The target is a Holliday junction resolvase, an enzyme that cuts four-way DNA junctions. The site is mostly helices and loops, mixing hydrophobic side chains with polar and charged ones.

Target sequence: MQLKIRKFPCPRKLKGVLENVLSVDLGKNVGFAYVKDNILYCGNYVLNIKQWRFNQSSIHQISSEYKKIIDALLYENQEIDLILLEDNQYYFRQRYMKGNHMSYYKKLQIIVEGLFCNHWPGEVKRYFGGSLKKKYFGTARKEIVKERIKKMLEARLCDHTTDAIAGLFDSLRGR

The starting design, a 65-residue helical minibinder: MEKTFLEKFQEGYDDFIKEIEELIKLGESDEAEDEALRRYYRWARSYLRKNRKELMREWREKRRK

This is the structural model for those sequences.
Amino acid sequence: MQLKIRKFPCPRKLKGVLENVLSVDLGKNVGFAYVKDNILYCGNYVLNIKQWRFNQSSIHQISSEYKKIIDALLYENQEIDLILLEDNQYYFRQRYMKGNHMSYYKKLQIIVEGLFCNHWPGEVKRYFGGSLKKKYFGTARKEIVKERIKKMLEARLCDHTTDAIAGLFDSLRGR
Amino acid sequence: MEKTFLEKFQEGYDDFIKEIEELIKLGESDEAEDEALRRYYRWARSYLRKNRKELMREWREKRRK
Repeated sequence: MQLKIRKFPCPRKLKGVLENVLSVDLGKNVGFAYVKDNILYCGNYVLNIKQWRFNQSSIHQISSEYKKIIDALLYENQEIDLILLEDNQYYFRQRYMKGNHMSYYKKLQIIVEGLFCNHWPGEVKRYFGGSLKKKYFGTARKEIVKERIKKMLEARLCDHTTDAIAGLFDSLRGR
Repeated sequence: MEKTFLEKFQEGYDDFIKEIEELIKLGESDEAEDEALRRYYRWARSYLRKNRKELMREWREKRRK
């Protein structure tokens, strides 16, 4: 697999981001971002799957696609030893509340996050997207953060790429 | 020949997927599915943390083939 990877001069706001980190926005359309030698690399990949459903066939296809993404990103970037993911497991904490069972869509999302981590045994760190966005952009509103990232790079980017780029800011905080 | 750290990790995942698939086929409660997901998540995090050095060595070696 070859991913379409875009390159930008590393913007001032991302100066000081660790260069051993990969930020990933998981889903059917996977966003990714990392900084190497003061260059921001980023992009997205739409999974080649028939459907996003909680069944054996879909889970296997998603797992295979996630493995390809990991292999494509991490074999070429061996200096990366930490993956950043947004914490989407708040439903686990809420499942003890009566009547708050997870939908199959959310159960599938949790499984595919595990599938992603199953293909690379390195360290994974979670962050809370809302808090991160408030700290570094002054707002948790996605539309505003997205537009500020597009302005910062003077480029058109899909939402998943912008979400992955936003995640790199957790690397600033972890220093 | 003994199983590698990665093979043991893959087996834990495969067992979890089989459990989830059985629960779906049987139309079991959401609570049973949530419990299985939480159990796997706890196990996977612990296994990765405890064995990361060995797992990373194996992962790099496997991919060179």

All structures and effects on binding described here are computed, not measured. Each variant makes substitutions in the running best, initially the starting design.

## Variant 1

Problem: What does L6P/I24L/D30E/E33D do to the binder?

Solution: It is predicted to be harmful, and no reliable pose emerges. In the starting binder, Asp30 and Glu33 form salt bridges with target Lys107, and Ile24 meets target Phe54. Proline may disturb the first helix, or the resized acids may pair poorly.

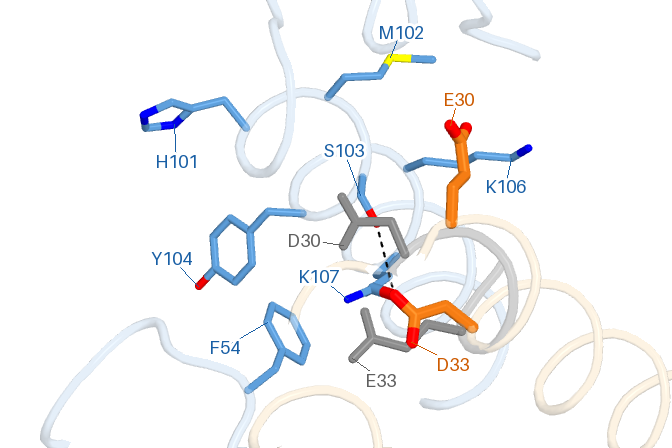
D30E/E33D near target His101 and Lys107, with old side chains gray, new ones orange and target residues blue. Dashes in these pictures mark polar contacts in a single prediction; the text counts only contacts that most of the models share.

## Variant 2

Problem: How does D34I/R63M fare?

Solution: The pair is predicted to be harmless but brings no gain and is dropped. Binder Ile34 rests against target Tyr96 instead of pairing with Lys107, while binder Met63 still touches target Asp71 without a salt bridge. Those charge pairs appear dispensable here.

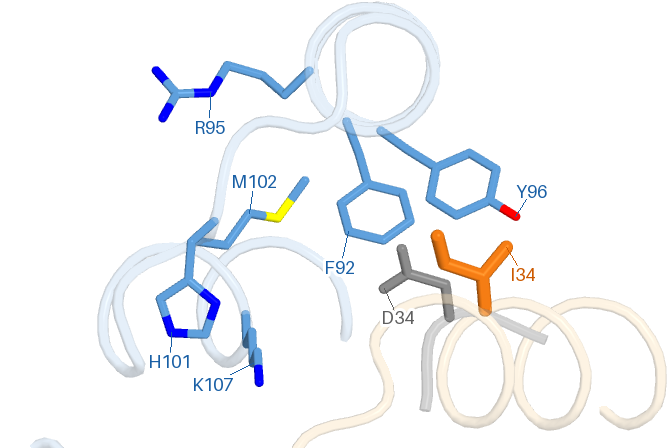
D34I beside target Arg95, Tyr96 and Lys107.

## Variant 3

Problem: What follows from F9E/R60G?

Solution: Reduced affinity is expected, and the binder's placement becomes uncertain. Binder Phe9 originally lies against target Asn118, whereas binder Arg60 only grazes the target. Replacing a ring with a charge may spoil the fit, and glycine may loosen the second helix.

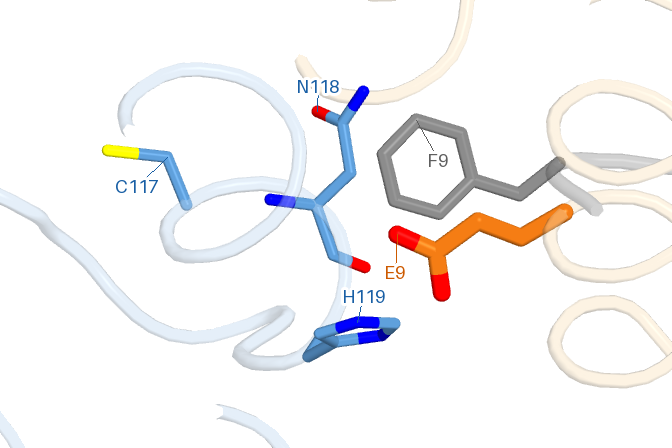
F9E beside target Cys117, Asn118 and His119.

## Variant 4

Problem: Does E21G/E33F make a difference?

Solution: Affinity is expected to stay about the same, so the running best stands. Binder Phe33 trades a salt bridge with target Lys107 for contact with Phe54, perhaps an even exchange. Binder Gly21 hardly reaches target Gln56.

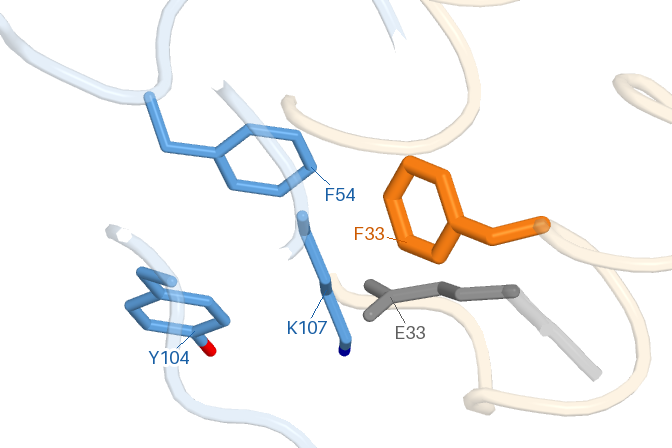
E33F among target Phe54, Tyr104 and Lys107.

## Variant 5

Problem: What is the effect of Q10R/I20L?

Solution: It is predicted to be helpful and becomes the running best. Binder Arg10 hydrogen-bonds to target Asn118, which glutamine only brushes. Binder Leu20 keeps target Phe54 and adds Ile111. Longer polar reach and a better hydrophobic fit may both contribute.

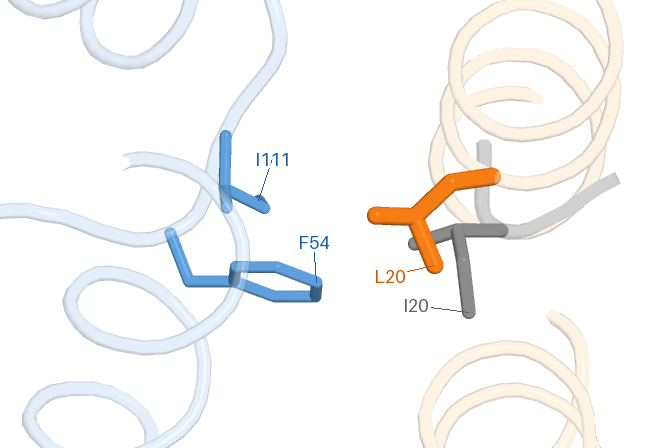
I20L with target Phe54 and Ile111.

## Variant 6

Problem: How does L6V/L20F compare with the running best?

Solution: This variant is expected to reduce affinity and yields no trustworthy pose. Beforehand, binder Leu6 touches target Pro121, and binder Leu20 meets target Phe54 and Ile111. Valine's shorter reach and weaker helix preference could matter, but the substitutions are not separated.

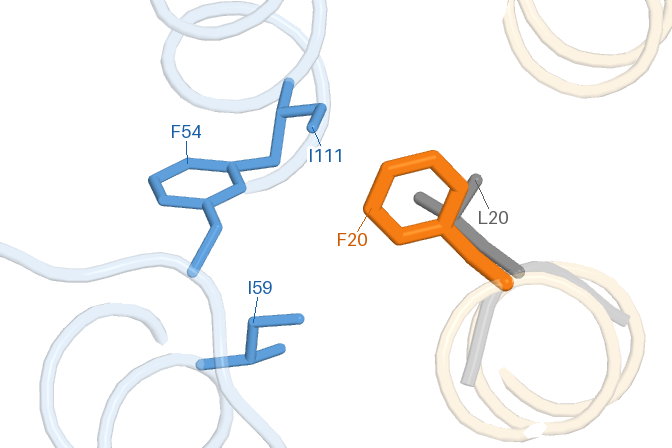
L20F near target Phe54, Ile59 and Ile111.

## Variant 7

Problem: What comes of the charge reversals E21K/R38E?

Solution: Together they are predicted to be harmful. Binder Glu38 gains a salt bridge with target Arg95, and the backbone of binder Lys21 hydrogen-bonds to target Gln56. Binder Tyr41 loses its packing against target Gln89, but the contacts do not clearly explain the decline.

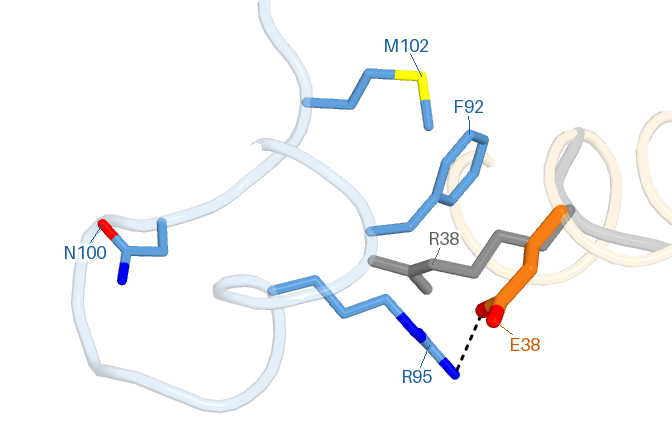
R38E beside target Phe92 and Arg95.

## Variant 8

Problem: Where does F9Y/Y13H/E21H/E33D lead?

Solution: The set is expected to reduce affinity. Binder His13 hydrogen-bonds to the target backbone at Gly114 instead of Ile111 and gives up Leu115. Binder Tyr9 loses target Cys117, and binder Phe16 loses target Ile111. Thinner hydrophobic coverage may outweigh the contacts added by binder His21 and Asp33.

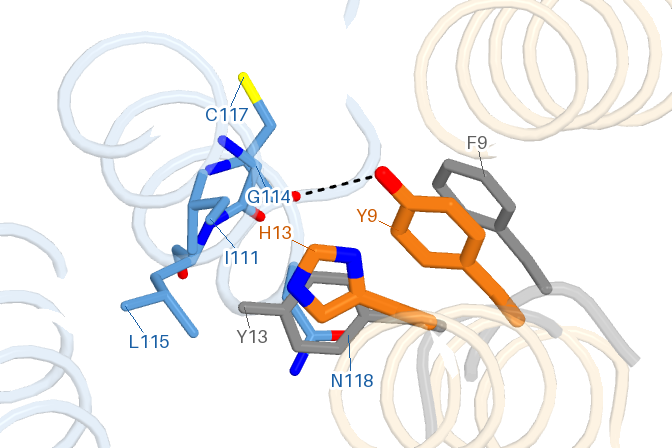
Y13H/F9Y along target Gly114, Leu115, Cys117 and Asn118.

## Variant 9

Problem: What happens with the aromatic substitutions L20F/I24W?

Solution: They are predicted to be harmless, without earning a place in the running best. Binder Phe20 retains target Phe54 and Ile111, while binder position 24 switches from target Phe54 to Tyr104. Phenylalanine seems to fit, which casts suspicion on L6V in variant 6.

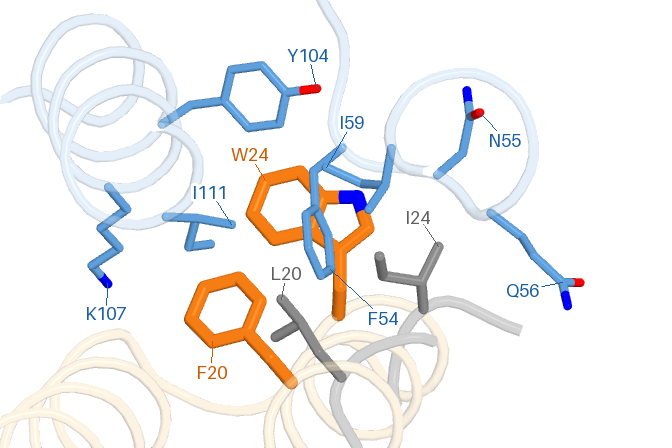
L20F/I24W among target Phe54, Tyr104 and Ile111.

## Variant 10

Problem: How does the binder respond to L6F/Y13F?

Solution: The change is predicted to be harmful and leaves the pose unresolved. Binder Tyr13 normally hydrogen-bonds to the backbone of target Ile111, which phenylalanine's side chain cannot do. Extra bulk at binder position 6, beside target Pro121, is another possible cause.

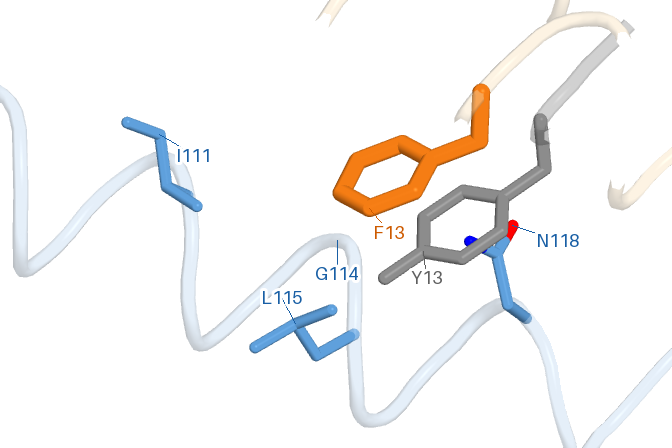
Y13F beside target Ile111, Gly114 and Leu115.

## Variant 11

Problem: What does K25S/E31N bring?

Solution: Lower affinity is expected. Binder Lys25 and Glu31 only skim target Gln56 and His101, respectively, and neither replacement holds a lasting contact. Such small changes in contact leave the result unexplained.

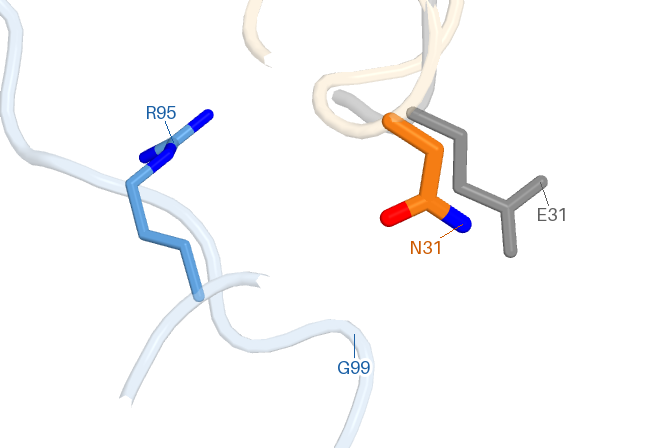
E31N near target Arg95 and Gly99, with the old binder laid onto the new pose.

## Variant 12

Problem: How does L20F/I24V/D30E/R45W turn out?

Solution: Little change in affinity is expected, and the variant is not kept. Binder Phe20 and Val24 still cover target Phe54, and binder Glu30 still pairs with target Lys107, so conserved chemistry may explain the tolerance. Binder Trp45 leaves target Gln89 and scarcely reaches Val124.

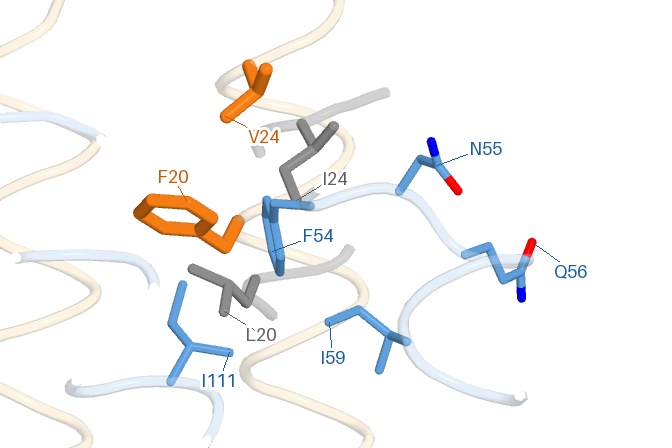
L20F/I24V near target Phe54, Ile59 and Ile111.

## Variant 13

Problem: What results from D30Q/L37F/R38E/L48W?

Solution: It is expected to enhance affinity greatly, and all four substitutions enter the running best. Binder Phe37 adds target Ile111 to Met102, Lys107 and Ile110, plausibly filling this largely hydrophobic patch better. Binder Glu38 hydrogen-bonds to target Tyr90, and binder Trp48 meets target Gly122 and Glu123 instead of Cys117 and Pro121. Binder Gln30 keeps target His101 but forfeits the Lys107 salt bridge. No substitution can claim the gain alone, and R38E also appears in the unfavorable variant 7.

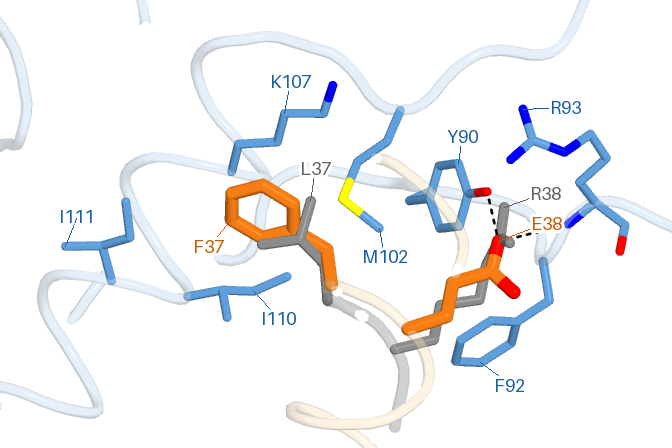
L37F/R38E among target Tyr90, Phe92, Met102, Ile110 and Ile111.

## Variant 14

Problem: What do the larger rings of F9W/F16W do?

Solution: They are predicted to be very harmful. Binder position 9 moves from target Cys117 to Asn118 and Pro121, and binder position 16 from target Ile110 to Ile111. The pose shifts, and binder Arg10 and Tyr13 lose contacts with target Asn118, suggesting that the original arrangement cannot house both tryptophans.

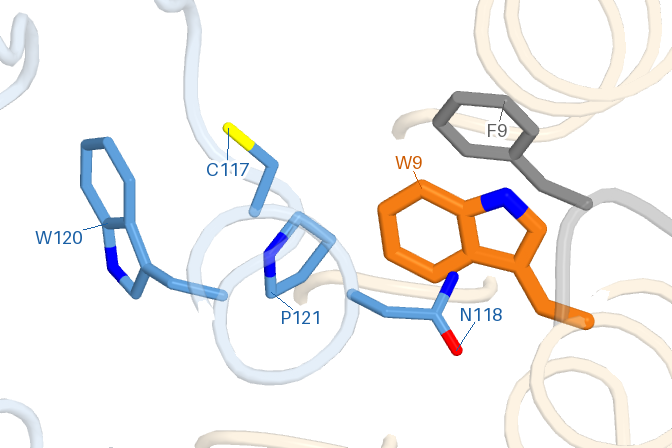
F9W beside target Cys117, Asn118 and Pro121.

## Variant 15

Problem: How does Y13W/Y41V affect the design?

Solution: A large drop in affinity is expected. Binder Tyr41 hydrogen-bonds to target Gln109 and Glu113, whereas valine offers only nonpolar contact with target Phe92 and Ile110. Binder Trp13 keeps tyrosine's neighbors but loses the bond to the target's Ile111 backbone. Either missing hydroxyl could matter.

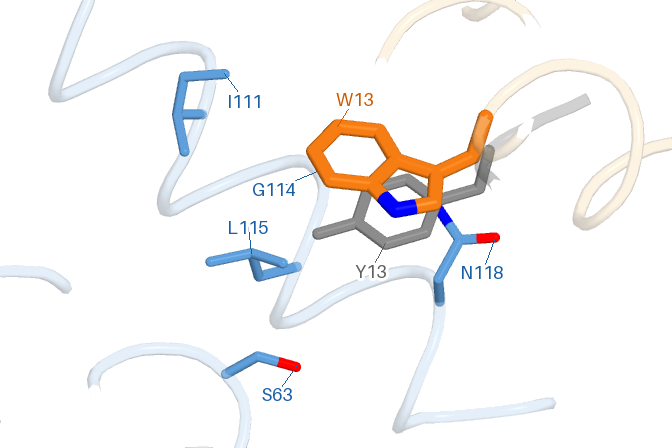
Y13W against target Ile111, Gly114, Leu115 and Asn118.

## Variant 16

Problem: What is the outcome of E21L/I24L?

Solution: The pair is predicted to be helpful and is carried forward in the running best. Binder Leu21 gives up a hydrogen bond with target His60 to lie against Gln56 and Ile59. Binder Leu24 keeps target Asn55 and trades Gln56 and Ile59 for Phe54. Leucine favors helices and may suit this partly hydrophobic surface, though neither substitution is tested alone.

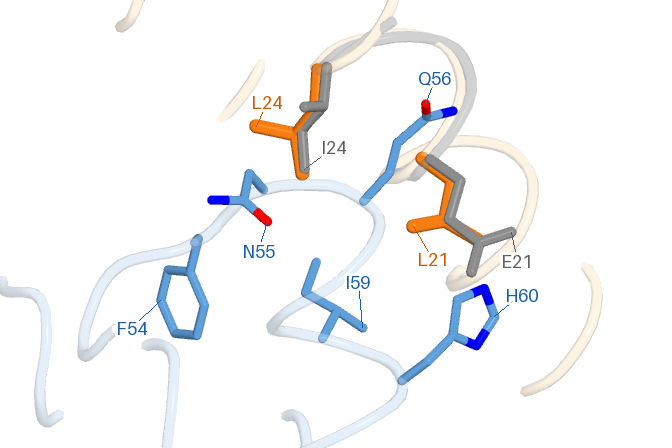
I24L/E21L along target Phe54, Gln56, Ile59 and His60.

## Variant 17

Problem: How does L20V/Q30W/E33W/W59Y perform?

Solution: It is expected to reduce affinity sharply. Binder Val20 loses target Ile59, binder Trp33 cannot form the salt bridge with target Lys107, and binder Tyr59 leaves target Pro121 to hydrogen-bond with Asp71. Both new tryptophans touch target Met102, and their bulk may drive the accompanying shift in pose.

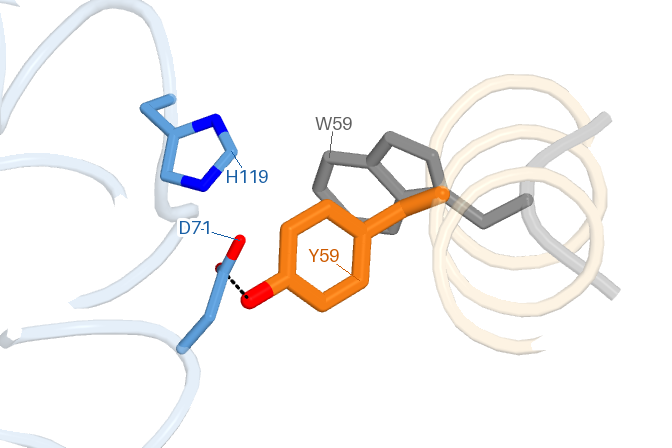
W59Y near target Asp71 and His119, with the old binder laid onto the new pose.

## Variant 18

Problem: What changes with Y13Q/R63Q?

Solution: This pair is predicted to be very harmful, with no dependable pose. Glutamine lacks the ring that binder Tyr13 lays across target Ile111, Gly114 and Leu115, a plausible cause. Binder Arg63, which hydrogen-bonds to the backbone of target Gln78, may also be missed, although variant 2 tolerates methionine there.

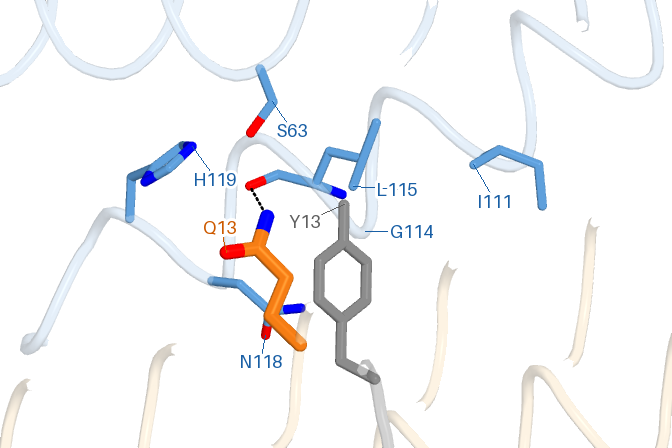
Y13Q beside target Ile111, Gly114 and Leu115.

## Variant 19

Problem: What does Y13V/Y41W do?

Solution: Much weaker binding is predicted, and the binder cannot be placed reliably. Valine removes the ring and hydroxyl that binder Tyr13 presents to target Ile111. Tryptophan probably cannot reproduce the hydrogen bonds from binder Tyr41 to target Gln109 and Glu113.

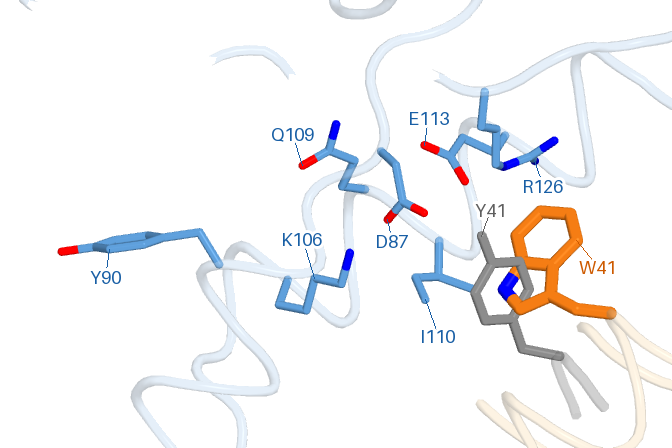
Y41W among target Lys106, Gln109, Ile110 and Glu113.

## The overall best

Variant 16 is the overall best and is expected to bind far better than the start, with a confidently modelled interface. It carries Q10R/I20L/E21L/I24L/D30Q/L37F/R38E/L48W.

Final sequence: MEKTFLEKFREGYDDFIKELLELLKLGESQEAEDEAFERYYRWARSYWRKNRKELMREWREKRRK

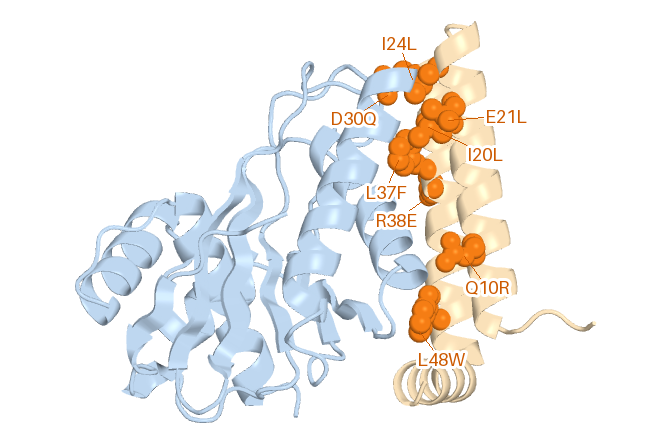
The final complex, with the target pale blue, the binder pale orange and side chains that differ from the start as orange spheres.

## What this target wants

The predictions favor aromatic coverage of the target helix from Lys106 to Asn118. Binder Tyr13 and Tyr41 combine ring packing with hydrogen bonds, and every variant replacing either fares worse, though always with accompanying substitutions. Phenylalanines at binder positions 9, 16 and 37 complete this face.

Around it, the favored binder has leucines at 20, 21 and 24 against the target's Phe54 to Ile59 stretch, with some latitude for other hydrophobic residues at 20 and 24. Binder Arg10 reaches target Asn118, and acids at binder positions 33 and 34 pair with target Lys107, though each seems replaceable in the starting design. Binder Trp48 and Trp59 cover target Cys117 and Pro121.

The predictions argue against replacing binder Leu6 or either key tyrosine, and against paired tryptophans at 9 and 16 or at 30 and 33, which accompany shifted poses. Because the substitutions come in groups, each single-position preference remains an inference.